The starting design is a nanobody that rests all three of its binding loops (CDR1, CDR2 and CDR3) against a prophage protein from Lactococcus. No binding measurements enter this account; every structure and outcome is a computed prediction.

Target sequence: MQAKYRGQLVEVWKISHRPIRETWVRHAFEQERLSWNEWNKNVLNFESISGDLALVGDFLIQKDGRRFHVVSRENVQRDLVFIDTEANYKIGN

Starting nanobody: QVQLVESGGGLVQAGDSLTLSCAASGRIDSTYYMGWFRQHPGKEREFVASIDWDDGSTYYADSVKGRFTISRDDVKNMVYLQMNSLKPEDTAVYYCAADDDGGPPLRVSAYDYWGQGTQVTVSS

In silico complex, binder last:
């Protein structure tokens, strides 16, 4: 899904163990840029300089196919503005 | 695949409280979000509140934060909207909605299944 983050268009995925429909997320797992923590299934390992935690229920964002950022579930309504685009609509395949 | 039935609407005075209920049936085990939306006369549906069915995360429109509370009962498959400190501008038809696909939890466009709506009228 897509949103604005600090006025910039980003790709968004709510971190969960549900089936992943976002192609960029599946690609990131295939490239080992994302992995589930072996000791805690609620923790997502991701490429982070600062060592930020990414938890199930938080929102993973990516701008322009680049670095990942995490917006916590507590901050999502403050920090993300979801937009109505065709990428945000449910499309049956 | 999911059927939603709202209840609990009515006519109240400003400052009153009211609880809306939504009974969910069908294939609710695939539900991602459930939410409440409202439609003011002559306007489009707008977001009120939603809840992630798995992790229990809640989301609120700024206009209702601190006054409204969404909650769920997984055993009875019920979703509730507790509305406190009601104002005349809360007057609308309130809809229960469900999302099984993980779209944006705050957006009308994310929700595929809708109830028939229940009228809430707040007089001054």
């Amino acid at each position: 899904m897509q949103a604005k983050y600090r006025g910039q268009l980003v790709e968004v995925w709510k971190i969960s163990h549900r089936p992943i429909r976002e192609t960029w997320v599946r690609h990131a797992f295939e490239q080992e840029r994302l992995s589930w923590n072996e000791w805690n299934k609620n923790v997502l390992n991701f490429e982070s300089i600062s060592g930020d935690l990414a938890l199930v229920g938080d929102f993973l964002i990516q701008k322009d196919g680049r670095r990942f950022h995490v917006v916590s579930r507590e901050n999502v309504q403050r920090d993300l503005v979801f937009i109505d685009t065709e990428a945000n609509y449910k499309i049956g395949n | 695949q999911v059927q939603l039935v709202e209840s609990g609407g009515g006519l109240v005075q400003a400052g009153d409280s009211l609880t809306l209920s939504c009974a969910a049936s069908g294939r609710i085990d695939s539900t991602y979000y459930m939410g409440w939306f409202r439609q003011h006369p002559g306007k489009e549906r707008e977001f009120v509140a939603s809840i992630d069915w798995d992790d229990g995360s809640t989301y609120y429109a700024d206009s209702v934060k601190g006054r409204f509370t969404i909650s769920r009962d997984d055993v009875k498959n019920m979703v509730y909207l507790q509305m406190n400190s009601l104002k005349p501008e809360d007057t609308a038809v309130y809809y229960c909605a469900a999302d099984d696909d993980g779209g944006p939890p705050l957006r009308v466009s994310a929700y595929d299944y809708w109830g028939q709506g229940t009228q809430v009228t707040v007089s001054s």

Residues are numbered sequentially along each chain, without an antibody numbering scheme. The binder's CDR1 and CDR2 meet a basic patch formed by the target's Lys14 and Arg18, and its Tyr59 lies against the target helix bearing Val76 and Gln77. CDR3 covers the target's Met1 and Phe82 and makes polar contacts with Arg21, Asp84 and Lys90. Each trial edits the best design so far, called the reference, and is compared with it.

Trial 1. What does W53L, in CDR2, do to the starting design?

Prediction: Affinity is much higher, and this design becomes the reference. Tryptophan and leucine both only graze the target's Arg18, while the binder's Asp54 and Pro105 lose their packing against the target's Arg18 and Phe82, respectively. These contacts do not explain the gain; the smaller side chain may suit the loop's shape.

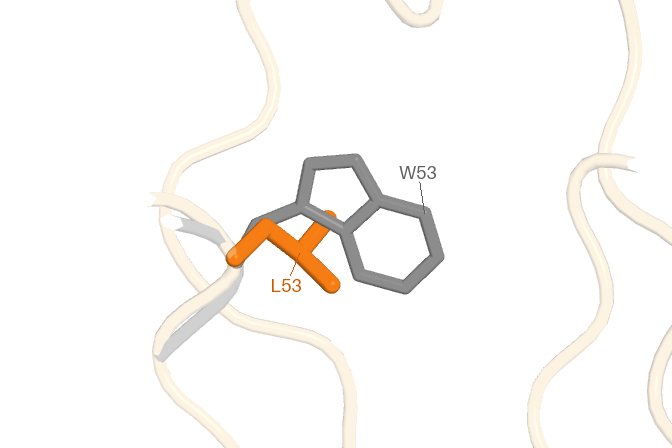
W53L has no target residue near enough to draw; close-ups show old side chains in gray, new ones in orange and target residues in blue. Only one of the repeated predictions is pictured each time, with dashes for its possible hydrogen bonds; some don't hold up in repeat predictions, and the text doesn't count them.

Trial 2. How does the design respond to Y32E in CDR1 with D54N in CDR2?

Prediction: Affinity falls sharply, and no reliable binding pose emerges. The binder's Tyr32 had lain against the target's Arg18 and hydrogen-bonded to it through its backbone, while Asp54 only brushed it. Glutamate offers a complementary charge but no ring for arginine to rest on, and asparagine removes a nearby charge. Either could be responsible.

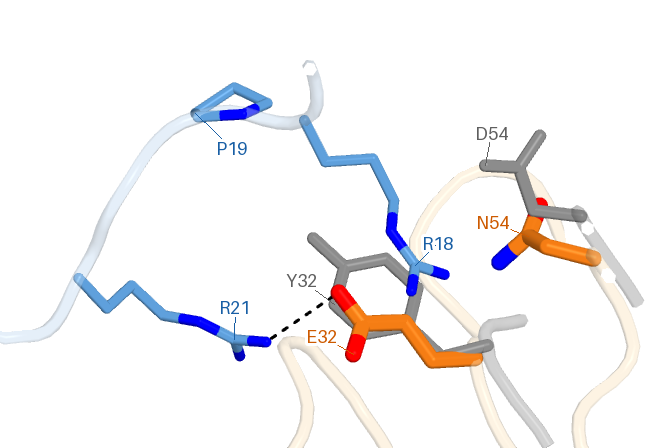
Y32E and D54N with the target's Arg18, Pro19 and Arg21.

Trial 3. What follows from L53W combined with G103A and P105F in CDR3?

Prediction: Affinity is far lower. The binder's Phe105 gains contact with the target's Phe59 and Phe82, but Ala103 gives up glycine's light touch on the target's Met1, and the binder's Ser57 loses its hydrogen bond to the target's Arg73. Undoing the first trial's edit probably contributes, as may replacing a glycine and a proline that shape CDR3.

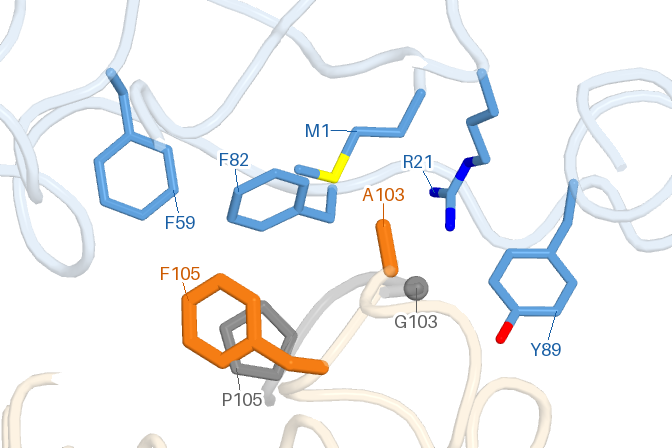
P105F and G103A with the target's Met1, Phe59 and Phe82.

Trial 4. How does G102L, in CDR3, fare on its own?

Prediction: Affinity is lower. Glycine only skimmed the target's Met1, whereas leucine settles against its Arg18. The binder's Asp54 gains a salt bridge to that arginine, but Tyr32 loses its backbone hydrogen bond there, and Tyr59 leaves the target's Phe59. The added bulk seems to disturb a better arrangement.

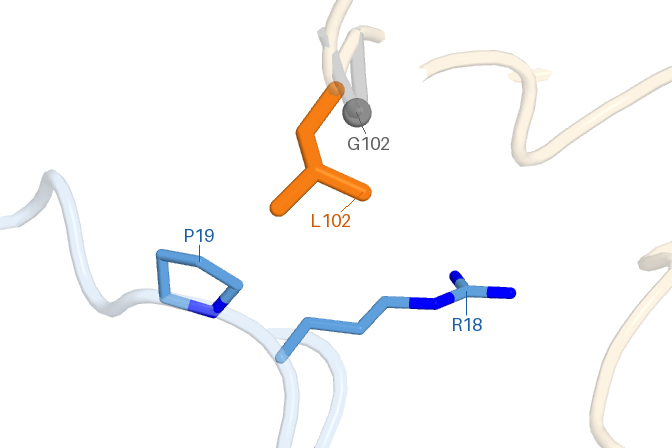
G102L with the target's Arg18 and Pro19.

Trial 5. What happens when CDR2 takes D52K, D54W and S57Q?

Prediction: Affinity drops steeply, with no dependable pose. The binder's Asp52 had formed salt bridges with the target's Lys14 and Arg18, so lysine puts a positive charge between positive partners. Repulsion is a likely cause, though the bulky Trp54 and the loss of Ser57, which bonded to the target's Arg73, may also matter.

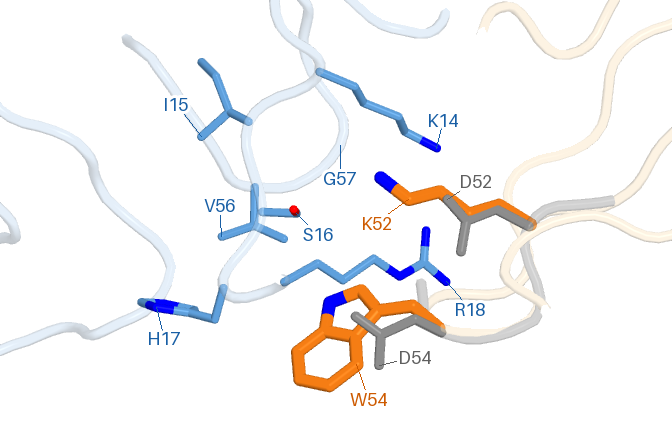
D52K and D54W laid onto the reference pose, near the target's Lys14, Ser16 and Arg18.

Trial 6. What is the effect of Y32R, D52Y and D55W?

Prediction: Affinity is much lower, and the complex cannot be modelled with confidence. The binder's Asp52 and Asp55 both paired with the target's Lys14, and aromatic rings cannot supply their charge. Arg32 also brings a positive group toward the target's Arg18. Together, the edits plausibly spoil the charge match.

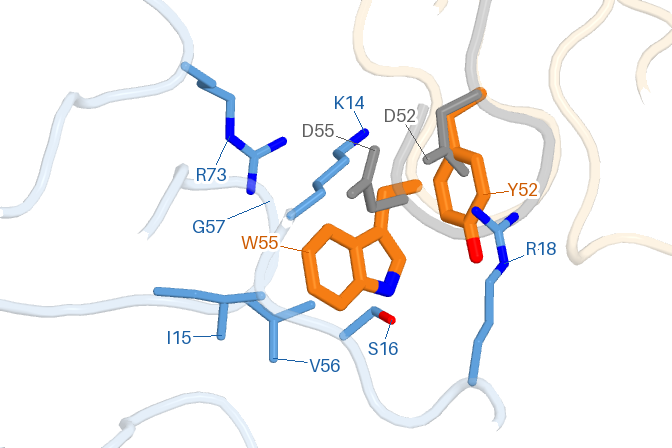
D55W and D52Y laid onto the reference pose, near the target's Lys14, Arg18 and Val56.

Trial 7. Where do L53I in CDR2 and P104R in CDR3 leave the design?

Prediction: It has far lower affinity and no settled pose. The binder's Pro104 had nestled against the target's Met1 and Phe82, a nonpolar surface better matched to a compact ring than to a long, charged chain. Leu53 hardly met the target, but isoleucine could alter its loop, so the cause stays open.

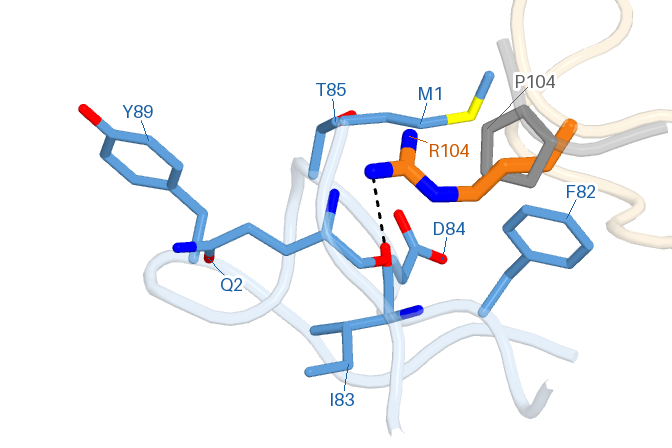
P104R with the target's Met1, Phe82 and Asp84.

Trial 8. What comes of D99N and L106I, both in CDR3?

Prediction: Affinity goes down. The binder's Ile106 keeps leucine's contacts with the target's Gln77 and Phe82, and position 99 has no lasting contact in either form. However, the binder's Asp101 loses a salt bridge to the target's Arg21, which hints at a shift in the loop that either edit could cause.

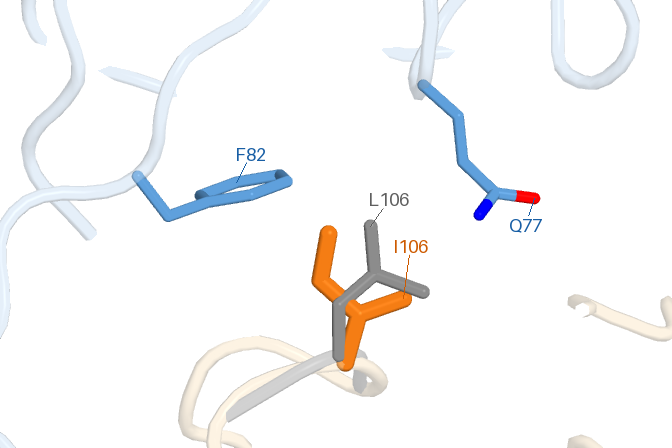
L106I with the target's Gln77 and Phe82.

Trial 9. What does Y59N, in CDR2, do alone?

Prediction: Affinity is greatly reduced, and no trustworthy pose remains. The binder's Tyr59 had hydrogen-bonded to the target's Lys14 while lying across Phe59, Val76 and Gln77. Asparagine can form hydrogen bonds too, but probably lacks the reach and broad surface to span this site.

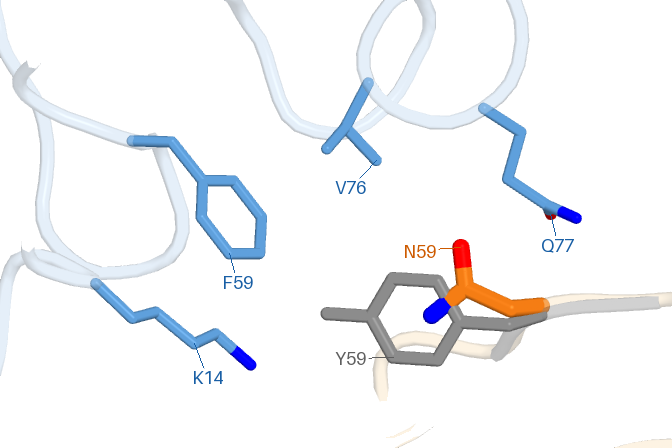
Y59N laid onto the reference pose, near the target's Lys14, Phe59, Val76 and Gln77.

Trial 10. How does the binder take D55M, also in CDR2?

Prediction: Affinity is far lower, and the binding mode becomes uncertain. Neutral methionine cannot reproduce the salt bridge between the binder's Asp55 and the target's Lys14. Since this is the only edit, it shows the aspartate's importance, most likely through its charge.

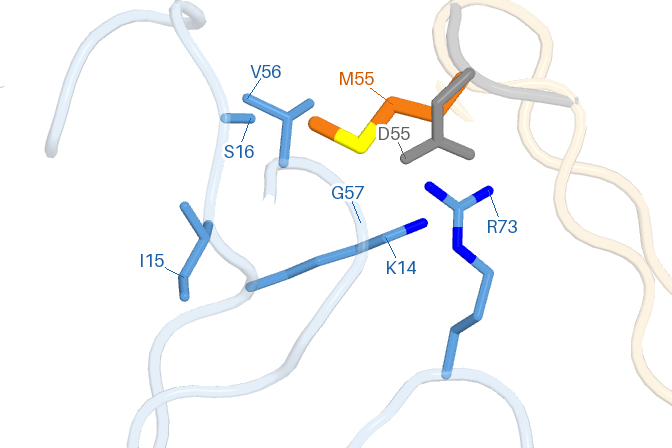
D55M laid onto the reference pose, near the target's Lys14, Val56 and Arg73.

Trial 11. What results from Y32S in CDR1 and T58V in CDR2?

Prediction: Affinity is lower. The binder's Ser32 still touches the target's Arg18, but the backbone hydrogen bond is gone, and a new salt bridge from the binder's Asp54 to that arginine does not compensate. Position 58 only grazes the target's Gln77 either way, making the lost tyrosine the likelier cause.

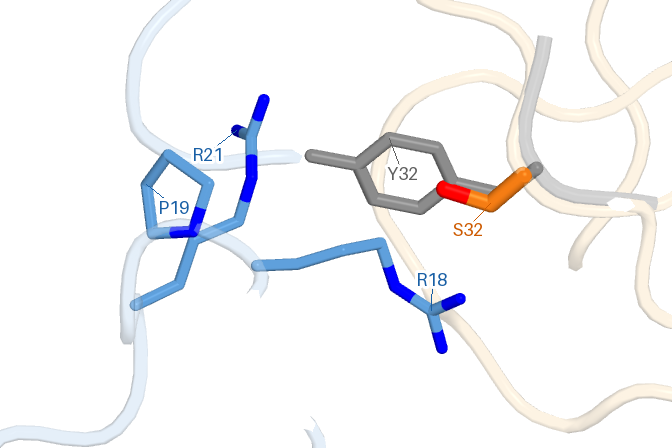
Y32S with the target's Arg18, Pro19 and Arg21.

Trial 12. What happens with L53Y and S57D in CDR2, plus R107H in CDR3?

Prediction: There is a large fall in affinity, with no credible pose. The binder's Arg107 had touched the target's Phe82 and paired with Asp84, and its Ser57 had bonded to the target's Arg73. Aspartate might suit that arginine, while tyrosine returns a large ring to position 53. The effects cannot be separated.

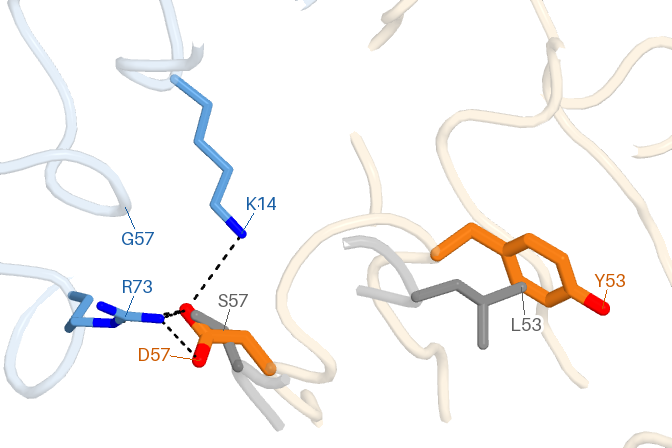
S57D and L53Y with the target's Lys14, Gly57 and Arg73.

Trial 13. How do Y32W, D52E and R107S, one in each loop, act together?

Prediction: Affinity ends up much lower, without a well-defined pose. Trp32 stays aromatic and Glu52 stays acidic, but both are larger and may not fit around the target's Lys14 and Arg18. The binder's Ser107 also gives up the charge that paired with the target's Asp84. No edit can be singled out.

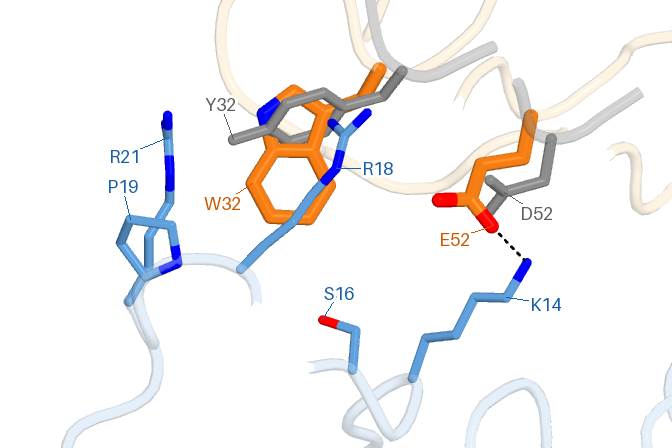
Y32W and D52E with the target's Lys14, Arg18 and Arg21.

Trial 14. What about Y33W in CDR1 with G102L and P104M in CDR3?

Prediction: Affinity declines steeply, and the pose is unresolved. G102L already lowered predicted affinity alone. Here the binder also loses the proline ring that met the target's Met1 and Phe82, and enlarges Tyr33, which skirted the target's Lys14 and Arg18. Crowding or a reshaped loop could explain the result.

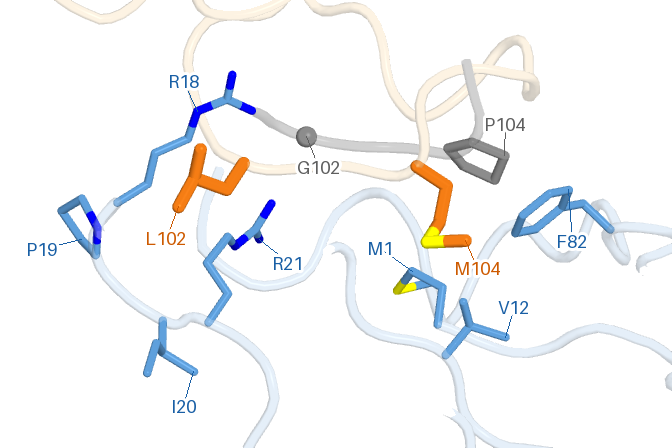
P104M and G102L with the target's Met1, Arg18 and Phe82.

Trial 15. What does G103S, in CDR3, do by itself?

Prediction: Affinity is much lower. Glycine just brushed the target's Met1, and serine makes no lasting contact. Yet the binder's Asp101 loses its salt bridge to the target's Arg21, and Leu106 leaves the target's Gln77. Glycine probably permits a backbone shape that positions these neighbors.

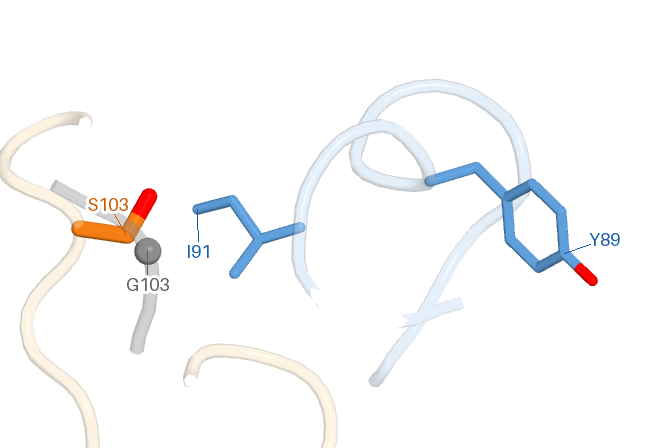
G103S with the target's Tyr89 and Ile91.

Trial 16. How does CDR3 respond to D100P and S109R?

Prediction: Affinity is higher, and both edits enter the reference. The binder's Arg109 trades serine's hydrogen bond to the target's Asp84 for packing against Asp84 and Tyr89, and Pro104 also reaches that tyrosine. The bond from the binder's Ser57 to the target's Arg73 is lost. Pro100 has no persistent target contact but may stiffen the loop; either edit could account for the gain.

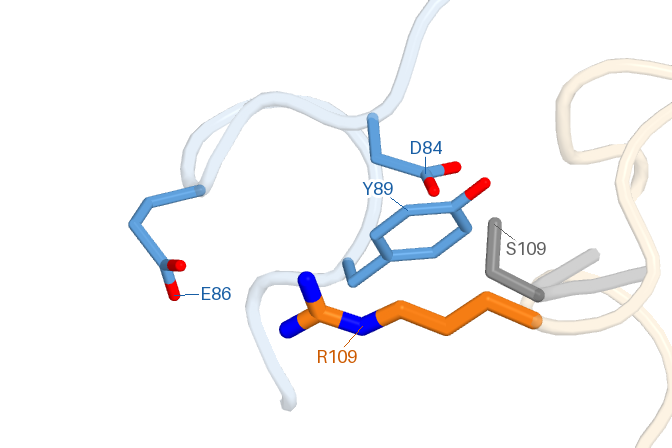
S109R with the target's Asp84, Glu86 and Tyr89.

Trial 17. What do Y59V in CDR2, and G102R and R109L in CDR3, bring?

Prediction: They bring far lower affinity and no convincing pose. Like asparagine earlier, valine probably cannot cover the surface that the binder's Tyr59 spanned. Arg102 also adds bulk and positive charge near the target's Arg21, while Leu109 sets a nonpolar group beside the target's Asp84.

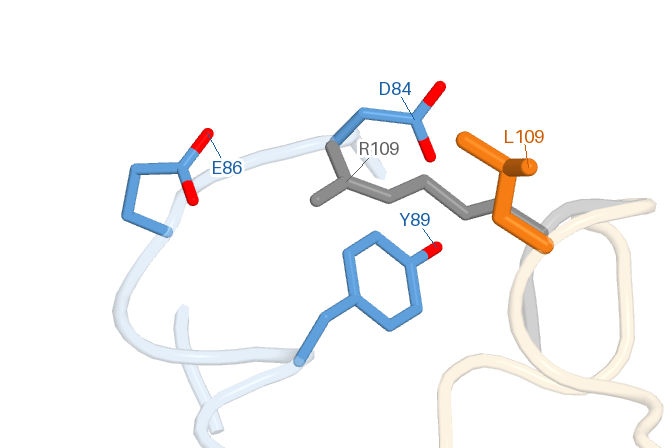
R109L laid onto the reference pose, near the target's Asp84, Glu86 and Tyr89.

Trial 18. What follows when CDR3 takes L106I, R107S and R109S?

Prediction: Affinity rises, and all three edits are carried forward. The binder's Ile106 meets the target's Val76, Gln77 and Phe82, where the reference's leucine met only Phe82. Ser107 gives up the salt bridge to the target's Asp84, but Ser109 regains its hydrogen bond there, and the backbone of Gly102 bonds to the target's Arg21. Better seating of the loop may outweigh the lost charges. L106I and R107S each appeared in an unfavorable combination earlier, so a group's outcome need not apply to its members.

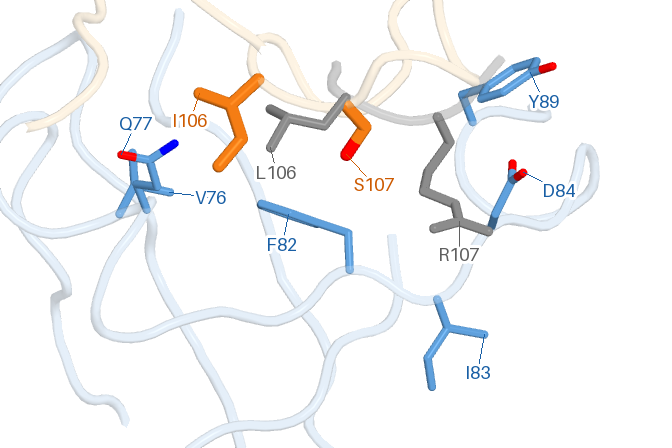
L106I and R107S with the target's Val76, Gln77, Phe82 and Asp84.

Trial 19. What is the outcome of Y33F in CDR1 with G103S in CDR3?

Prediction: Affinity is far lower, and no pose is well supported. The binder's Tyr33 lightly touched the target's Lys14, and Gly103 skimmed the target's Met1 and Tyr89. G103S was costly alone and is the main suspect, though losing the tyrosine hydroxyl may contribute.

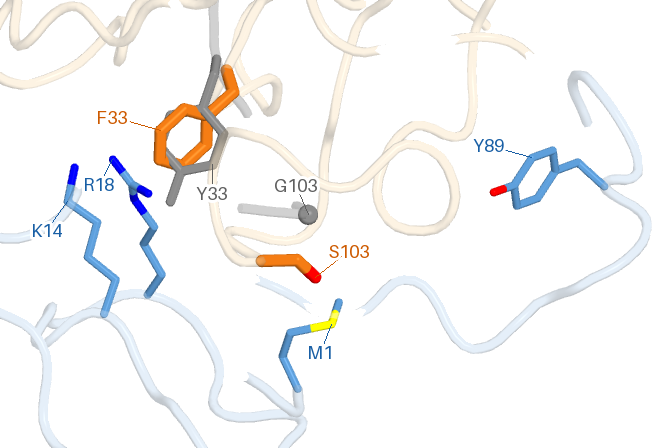
G103S and Y33F with the target's Met1, Lys14, Arg18 and Tyr89.

The best design overall comes from trial 18. It carries W53L, D100P, L106I and R107S, with a confidently modelled interface and much higher predicted affinity than the start.

Final sequence: QVQLVESGGGLVQAGDSLTLSCAASGRIDSTYYMGWFRQHPGKEREFVASIDLDDGSTYYADSVKGRFTISRDDVKNMVYLQMNSLKPEDTAVYYCAADPDGGPPISVSAYDYWGQGTQVTVSS

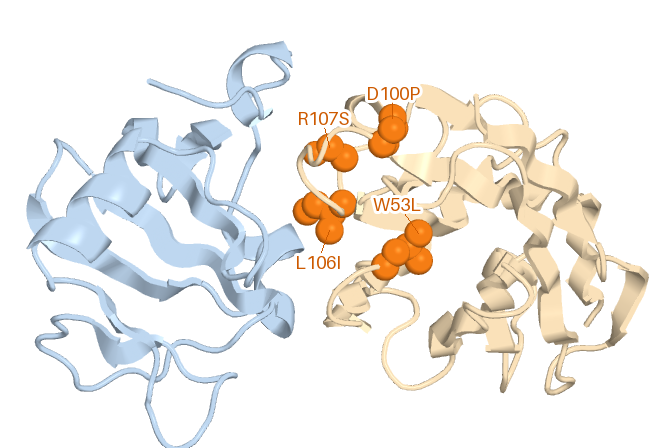
The final complex, with the target in pale blue, the binder in pale orange and side chains that differ from the start as orange spheres.

For the target's basic Lys14 and Arg18, the predictions favor short acidic side chains at binder positions 52 and 55, with Tyr32 alongside the arginine. They also favor tyrosine at binder position 59, which ends up against the target's Gly57, Phe59 and Arg73. The target's nonpolar Met1, Phe59, Val76 and Phe82 are served by the binder's compact Pro104, Pro105 and Ile106. Around these, the backbone of binder residues 101 and 102 hydrogen-bonds to the target's Arg21, and the binder's Ser109 to the target's Asp84.

Away from close contact, the predictions favor leucine over tryptophan at binder position 53 and glycine at 102 and 103, with proline at 100 and serine at 107 supported only in combination. They argue against removing the charges that face the target's Lys14, shrinking the binder's Tyr59, or adding side chains at those glycines, even when a new contact results.